# Mutations in a nanobody against a Brachyspira histidine kinase

The target is a histidine kinase from Brachyspira.

Target sequence: MIDDDFFNNIEEYIKKTDIEFDILFVDSITKDKIALLVNKILIKYKIEKYYEDVIYILMELITNAIKARYLHLISLKVLNEMYPNYSLDEYYSNPDIMKKYSDIFRDDESREKLKNILKNENKFLSDNNNNIDNFYNDVLLLNENTKSKFIIKLFIHITKNNVEFDIVNDSPLIMLGRTRIDSKRLTFKEYYNNDMVESFFLEQLDNTESAGFGLALCDLRLYNIGLEPTKHLEIYNDNNKTHSKLIIPIKGVFSHLIFHNKY

Starting nanobody, numbered sequentially along the chain: QLQLVESGGGLVQPGGSLRLSCEASGFAVSSYAMGWYRQAPGKQRELVAYIARNGRTGYADSVKGRFTISRDNAKNTVYLQMNSLRPEDTAIYYCAKASVTRRGDLSIYWGKGTPVTVSS

Co-folded model of the target and the binder:
């Protein structure tokens, strides 16, 4: 739920070392709250030089989490038709079922359904008289027992050495999906090191996985500010949830080595 | 004023050849990654070939060995030599310029396209 006093109480928010923020949609108010929170935190720890990159990366990660939320819903509906007597825990413990989950999650039919859901989401967010229950009930076909499972969480953890932004969604990242992400990130690293960043994106334009552009662009930003993406943007599965964790160092380890990169 | 003008398309019999040209103005083709794409009726636009700023090239599997991308920096032009043409190569062919800013802003600029028909 949106805290109407958030903007007036921002200084009390940033005193904490552990902040939890619920995200249903990326509407204008949510964007403003995240932008203010991130700006204040980065200024407090004297790393505001990373602000534009952190905001870009967080918005891409949240957008990917929203898409994964809907693909997760689509996949579970198909699995429930195939295996109506199974609980969610029984799905997650069965490798053959989870292979089917992954296949459904990535197939063309699910991608077309995703496009329709996102179109309706955009209409919902643009309508001044919107009713979130209509979106849940009519577009997503949810019941009251499943609505709370679609909240994306942003956890902010302040440690001695880092500010960590952890975006968590209910879609599990199975080993096959993890391997695909890791492989794409290694491929992009090769293109980046060979000064071929634009060629990477030319190769990917006709790929229906255009959402994968966001992760490569996030890695590009990290490379350009001297942060190794595999160390500073971790994507992993924990307790059947996907974590996308952005780790920004507080101390300027490379302060005299920070310079304008080509990219 | 930035512009990409494709030419060289037309009707050709299977097994024939065409050379497409993409003349650029407003920027140097040597300073950007350049590519050729095609779109057949009812299908998604697909990559055919690219040439990177450093001169490295890449090709779609369906055209390897038959198509060659090149550029002439003096004429500020990118070419696609298409040999051994097949009916499935029928499409509108588009030239593209790719740029990515340091901030990660991806920009693709498209030409208007030139039609290629391969028909007996």
């Amino acid at each position: 739920m949106i805290d109407d006093d958030f903007f007036n109480n921002i200084e009390e928010y940033i005193k904490k070392t552990d902040i939890e923020f619920d995200i249903l949609f990326v509407d204008s108010i949510t964007k403003d709250k995240i932008a203010l929170l991130v700006n204040k935190i980065l200024i407090k720890y004297k790393i505001e030089k990373y602000y534009e990159d952190v905001i870009y990366i967080l918005m891409e990660l949240i957008t990917n989490a929203i898409k994964a939320r809907y693909l997760h819903l689509i996949s579970l509906k198909v699995l429930n038709e195939m295996y109506p007597n199974y609980s969610l825990d029984e799905y997650y413990s069965n490798p053959d079922i989870m292979k089917k989950y992954s296949d459904i999650f990535r197939d063309d039919e699910s991608r077309e359904k995703l496009k329709n859901i996102l179109k309706n989401e955009n209409k919902f967010l643009s309508d001044n008289n919107n009713n979130i229950d209509n979106f849940y009930n009519d577009v997503l076909l949810l019941n009251e027992n499943t609505k709370s499972k679609f909240i994306i969480k942003l956890f902010i953890h302040i440690t001695k050495n880092n500010v960590e932004f952890d975006i968590v969604n209910d879609s599990p990242l199975i080993m096959l999906g993890r391997t695909r992400i890791d492989s794409k990130r290694l491929t992009f690293k090769e293109y980046y090191n060979n000064d071929m960043v634009e060629s990477f994106f030319l190769e990917q334009l006709d790929n229906t996985e255009s959402a994968g552009f966001g992760l490569a662009l996030c890695d590009l930003r990290l490379y350009n500010i001297g942060l190794e993406p595999t160390k500073h943007l971790e994507i992993y599965n924990d307790n059947n949830k996907t974590h996308s964790k952005l780790i920004i160092p507080i101390k300027g380890v490379f302060s005299h080595l920070i310079f304008h990169n080509k990219y | 004023q930035l512009q990409l003008v494709e030419s060289g398309g037309g009707l050709v019999q299977p097994g024939g050849s065409l050379r497409l040209s993409c003349e650029a103005s407003g920027f140097a083709v040597s300073s950007y990654a350049m590519g050729w794409y095609r779109q057949a009726p009812g299908k998604q636009r697909e990559l055919v070939a690219y040439i990177a700023r450093n001169g490295r090239t890449g090709y779609a599997d369906s055209v390897k060995g038959r198509f060659t991308i090149s550029r002439d920096n003096a004429k500020n032009t990118v070419y696609l030599q298409m040999n051994s043409l097949r009916p499935e190569d029928t499409a509108i062919y588009y030239c593209a310029k790719a740029s990515v800013t340091r901030r990660g802003d991806l920009s693709i600029y498209w030409g208007k396209g030139t039609p290629v028909t391969v028909s007996s």

All structures and changes in binding described here come from computation, not measurement.

(1) With G35M and V100H, predicted affinity is far lower. In the parent sequence, Val100 of CDR3 rests against target Val197, Glu198 and Phe201, while Gly35 of CDR1 grazes target Leu202. The candidate cannot be placed reliably on the target, perhaps because one or both larger side chains lack room.

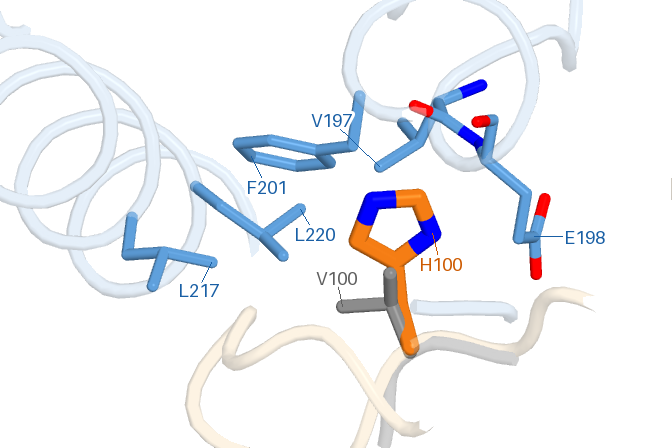
V100H overlaid on the parent pose near target Val197, Glu198 and Phe201, with the old side chain gray, the new one orange and target residues blue. Only one of the repeated predictions is pictured each time, with dashes for its possible hydrogen bonds; only those that persist from model to model count as bonds in the text.

(2) The CDR3 mutations S99H and G104V leave predicted binding about the same. Residue 99 remains marginal, but Val104 settles against target Tyr56, Leu217, Leu220 and Arg221, which glycine only skims. Binder Val100 gains a backbone hydrogen bond to target Glu198, and framework Leu47 loses one to target Asp206. These changes may offset each other, and the parent sequence stays.

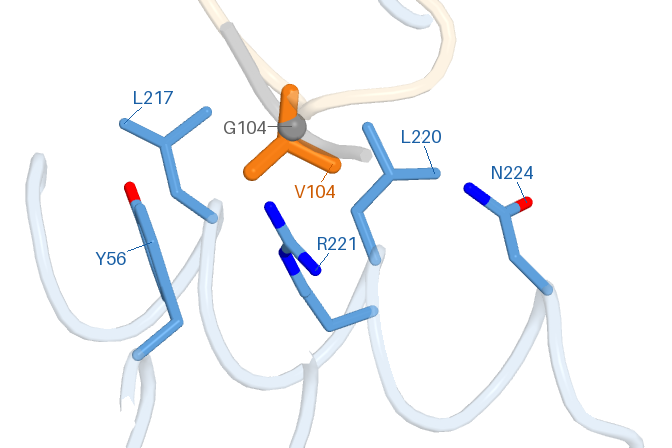
G104V beside target Tyr56, Leu217, Leu220 and Arg221.

(3) A candidate carrying A33L, N54D and R102D ranks far lower. In the parent sequence, Ala33 (CDR1) touches target Glu198, while Asn54 (CDR2) and Arg102 (CDR3) hydrogen-bond to target Asn194 and Asn224, respectively. No dependable complex emerges. Added negative charge may suit this acidic surface poorly, or leucine may crowd it.

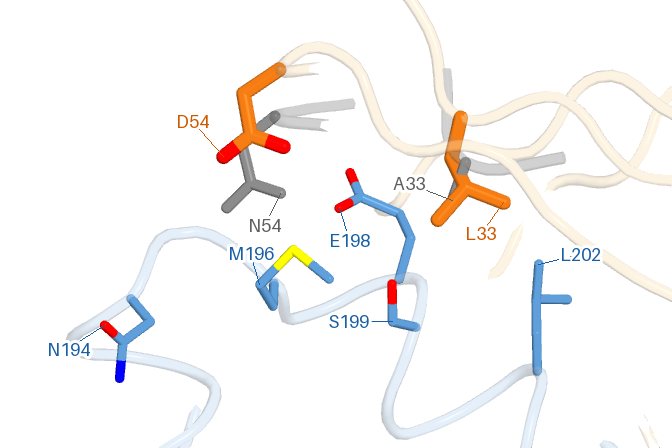
A33L and N54D with target Asn194, Met196 and Glu198.

(4) Together, A33S and R103Y are predicted to diminish binding. Ser33 adds a hydrogen bond to target Ser199. In CDR3, Tyr103 removes a positive charge beside target Arg221 and keeps the backbone hydrogen bond to it, but loses the packing. The bond from binder Leu47 to target Asp206 also disappears, so the losses may outweigh the apparent gains.

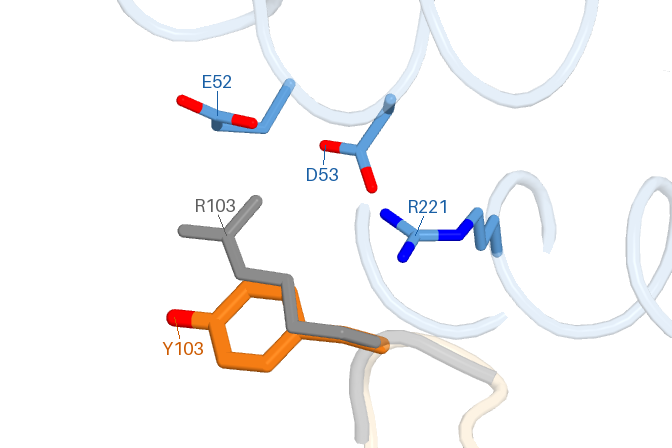
R103Y near target Glu52, Asp53 and Arg221.

(5) Y50K with A98N makes predicted binding much weaker. The original Tyr50 in CDR2 lies across target Met196, Ser199 and Glu203, hydrogen-bonding to the last, and Ala98 in CDR3 meets target Glu198 and Leu202. The candidate's binding geometry is uncertain, although burying a polar amide at position 98 could be costly.

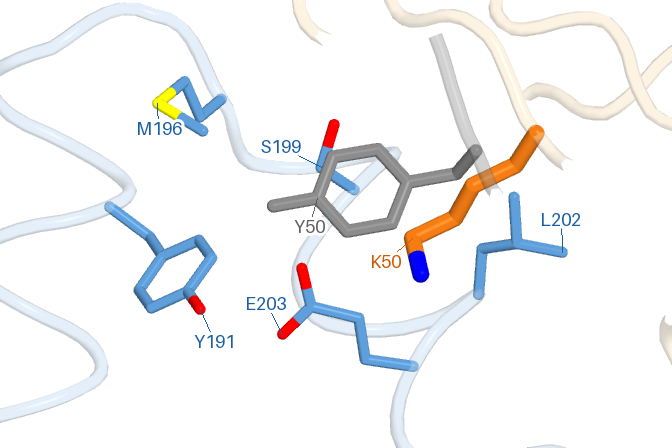
Y50K among target Met196, Ser199 and Glu203.

(6) When A33V, A98S and R102T are combined, predicted affinity decreases sharply. The mutations alter both alanines that contact target Glu198, along with the arginine bonded to target Asn224. Without a trustworthy model of the new contacts, the loss cannot be assigned to any one of them.

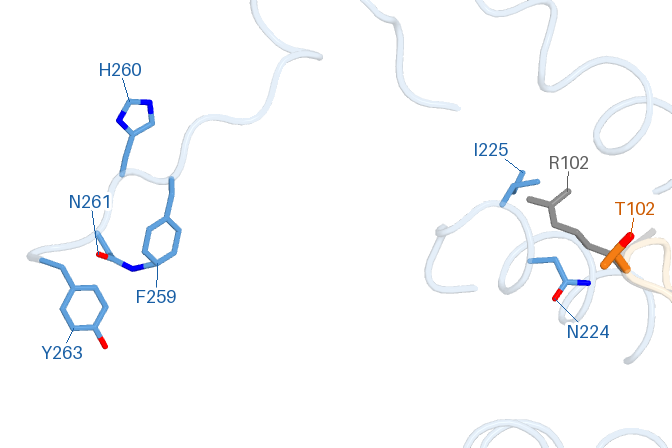
R102T near target Asn224, Ile225 and His260.

(7) N54G and A98S give a lower predicted affinity. Ser98 gains a hydrogen bond to the backbone of target Glu198, but Gly54 gives up the one to target Asn194. Binder Arg56 and Tyr50 also lose their bonds to target Asn194 and Glu203, respectively. A loosened CDR2 may cost more than the new contacts elsewhere return.

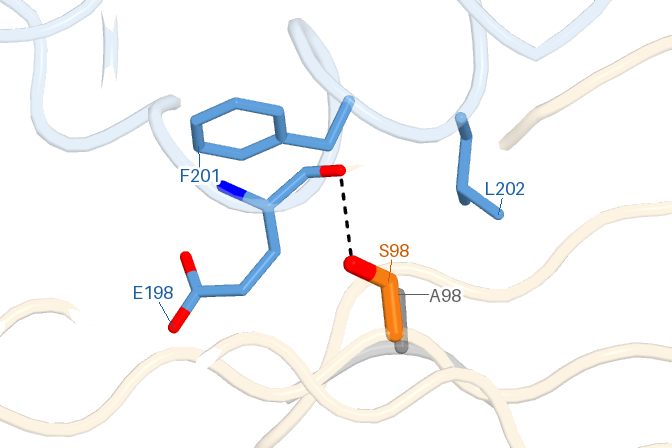
A98S with target Glu198, Phe201 and Leu202.

(8) With R56N and A98V, the ranking is essentially unchanged, and neither mutation is kept. Val98 contacts target Glu198 and Leu202 as alanine does, suggesting room for a small branched side chain. Asn56 stays against target Met196, and the loss of the CDR2 hydrogen bonds to target Asn194 carries no evident net penalty.

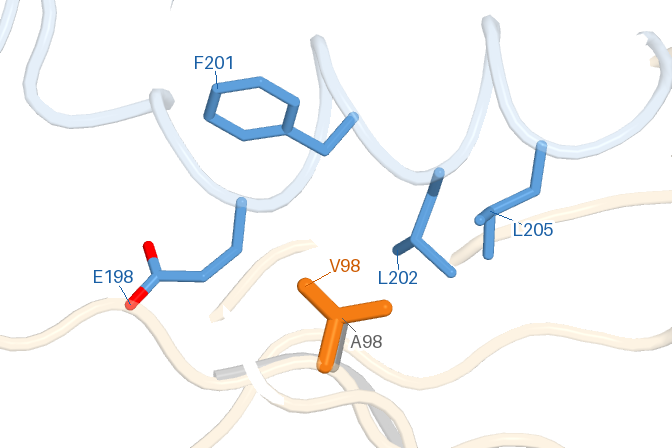
A98V beside target Glu198, Phe201, Leu202 and Leu205.

(9) Y50A, G58K and T101S are jointly predicted to boost binding, and all enter the parent sequence. Ala50 surrenders most of the tyrosine's contact, while Lys58, also in CDR2, reaches target Glu203, whose charge it complements. In CDR3, Ser101 loses a faint contact with target Leu220, and Asp105 gains a salt bridge to target Arg221. Better charge pairing may explain the gain, which comes despite lost hydrogen bonds to target Asn194.

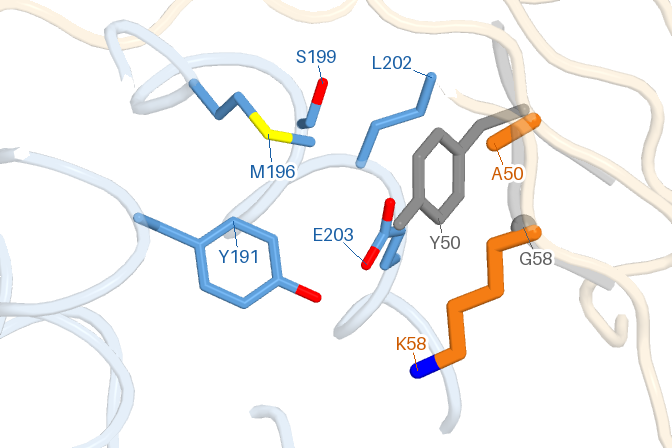
Y50A and G58K near target Met196, Leu202 and Glu203.

(10) Adding R102W and R103M to the new parent sequence weakens predicted binding. Trp102 loses the backbone hydrogen bond to target Asn224, while Met103 retains the one to target Arg221. As in candidate 4, removing the like-charge pairing brings no net benefit, possibly because the arginines help to attract a generally acidic target.

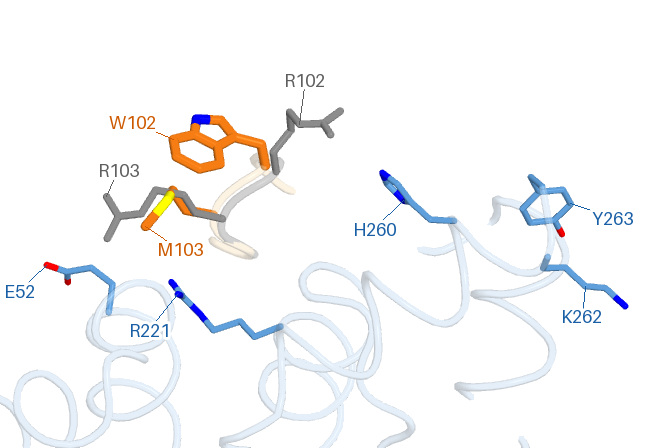
R102W and R103M with target Glu52, Arg221 and Tyr263.

(11) The candidate with M34L, R53Y and L106I ranks lower. Tyr53 in CDR2 still touches target Asp195 but cannot form arginine's salt bridge. Ile106 in CDR3 keeps target Phe201 and trades Phe213 for Leu217, while residue 34 in CDR1 remains peripheral. Either the lost charge pair or the altered hydrophobic fit could be responsible.

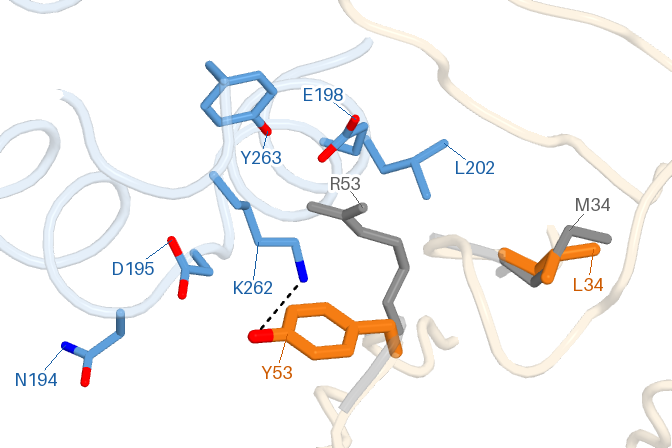
R53Y and M34L near target Asp195, Glu198 and Leu202.

(12) With A28V and A98T, predicted affinity increases, and both mutations are carried forward. Thr98 hydrogen-bonds to the backbone of target Glu198 and extends the nonpolar contact from target Leu202 to Phe201 and Leu205. Residue 28 in CDR1 has no lasting target contact in either form. Threonine, offering both a hydroxyl and a methyl group, is therefore the likelier contributor, though it is not tested alone.

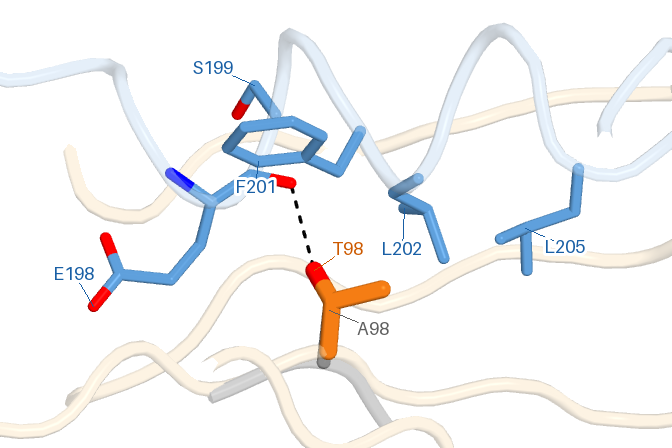
A98T among target Glu198, Phe201, Leu202 and Leu205.

(13) R53G paired with V100T ranks far lower than the parent sequence. Glycine removes the side chain that pairs with target Asp195, and threonine puts a hydroxyl where valine meets target Val197, Glu198 and Phe201. Polarity in this largely nonpolar spot is a plausible cause, but the complex is too uncertain to show it.

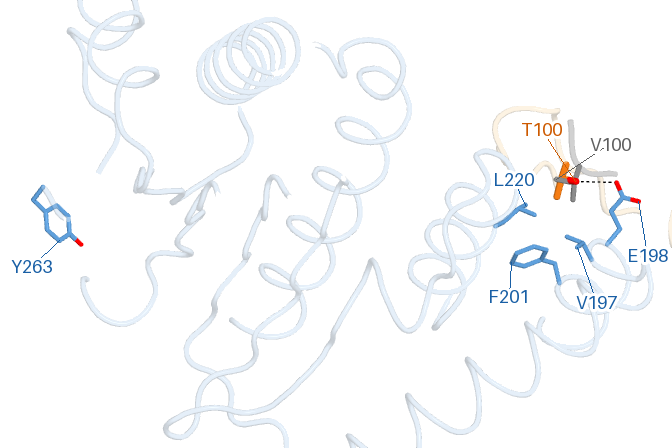
V100T beside target Val197, Glu198 and Phe201.

(14) After T98S and S99D, predicted binding is much weaker. Ser98 preserves the bond to the backbone of target Glu198 but no longer reaches Phe201 or Leu205, and framework Tyr37 loses its hydrogen bond to target Leu205. Asp99 makes no stable contact and may be repelled by target Glu198. Both the missing methyl group and the added charge could matter.

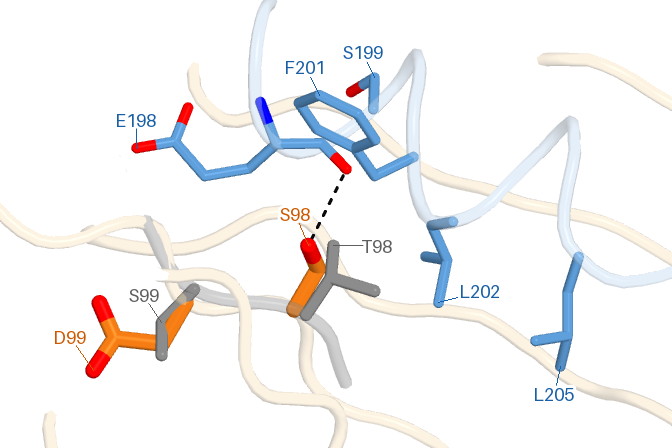
T98S and S99D with target Glu198, Phe201 and Leu205.

(15) Y32D and R53G yield a higher predicted affinity, and this candidate becomes the parent sequence. Asp32 in CDR1 only brushes target Glu198, and the salt bridge to target Asp195 is gone, but binder Asn54 regains its bond to the backbone of target Asn194. The contacts explain little, although glycine may let CDR2 settle differently. Since R53G is tolerated here, suspicion in candidate 13 falls mainly on V100T.

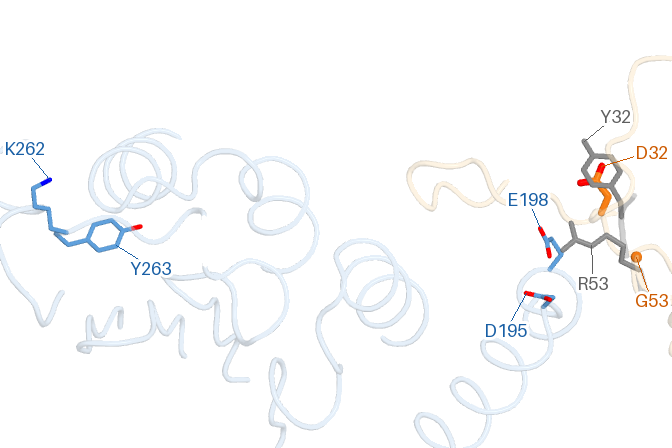
R53G and Y32D near target Asp195 and Glu198.

(16) G104I and L106W are predicted to diminish binding greatly. Ile104 presses against target Leu220 and Arg221, and Trp106 keeps target Phe201 and Phe213 while exchanging Leu217 for Leu205. However, binder Asp105 loses its salt bridge to target Arg221, and binder Tyr37 its bond to target Leu205. The extra bulk may displace CDR3.

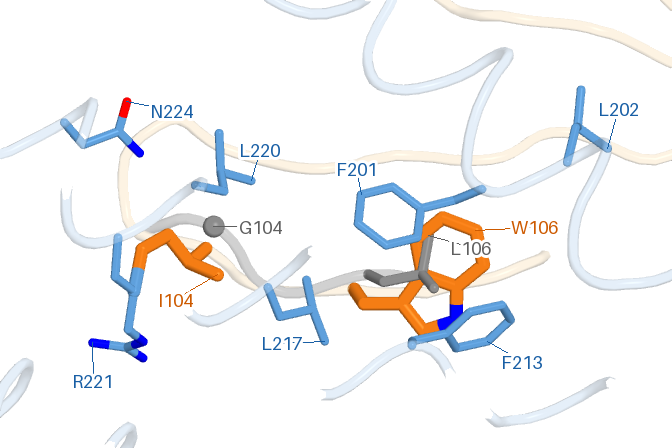
L106W and G104I among target Phe201, Phe213, Leu220 and Arg221.

Candidate 15 is the best design overall and ranks far higher than the starting nanobody. It carries A28V, Y32D, Y50A, R53G, G58K, A98T and T101S, and its interface is modelled with confidence.

Final sequence: QLQLVESGGGLVQPGGSLRLSCEASGFVVSSDAMGWYRQAPGKQRELVAAIAGNGRTKYADSVKGRFTISRDNAKNTVYLQMNSLRPEDTAIYYCAKTSVSRRGDLSIYWGKGTPVTVSS

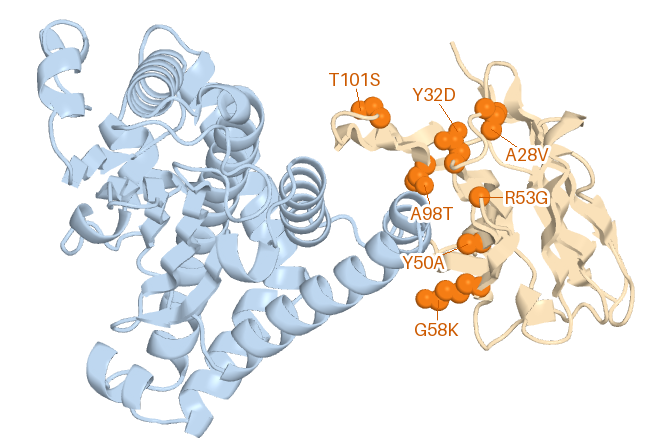
The final complex, with the target pale blue, the binder pale orange and side chains that differ from the start as orange spheres.

The predictions favor a binder that covers the target's hydrophobic patch of Val197, Phe201, Leu202, Leu205, Phe213 and Leu217 with modestly sized side chains. Binder Ala33, Val100, Leu106 and Ile108 serve this role, supported by framework Trp110 and by Tyr37, which hydrogen-bonds to the target backbone. At binder position 98, threonine appears best suited, combining a hydrogen bond to the target backbone with nonpolar contacts that serine does not reach.

Around this patch, the favored design pairs binder Lys58 with target Glu203 and binder Asp105 with target Arg221. Binder Ser31 and Asn54 add hydrogen bonds to target Glu198 and Asn194, respectively, and positions 50 and 53 can be small.

Because every candidate combines mutations, the cautions remain inferences. The predictions disfavor polar replacements for binder Val100, larger residues at 33, serine at 98, an acid at 99, replacement of Arg102 or Arg103, and added bulk at 104 and 106 together. They favor keeping the existing fit intact over simply adding contacts.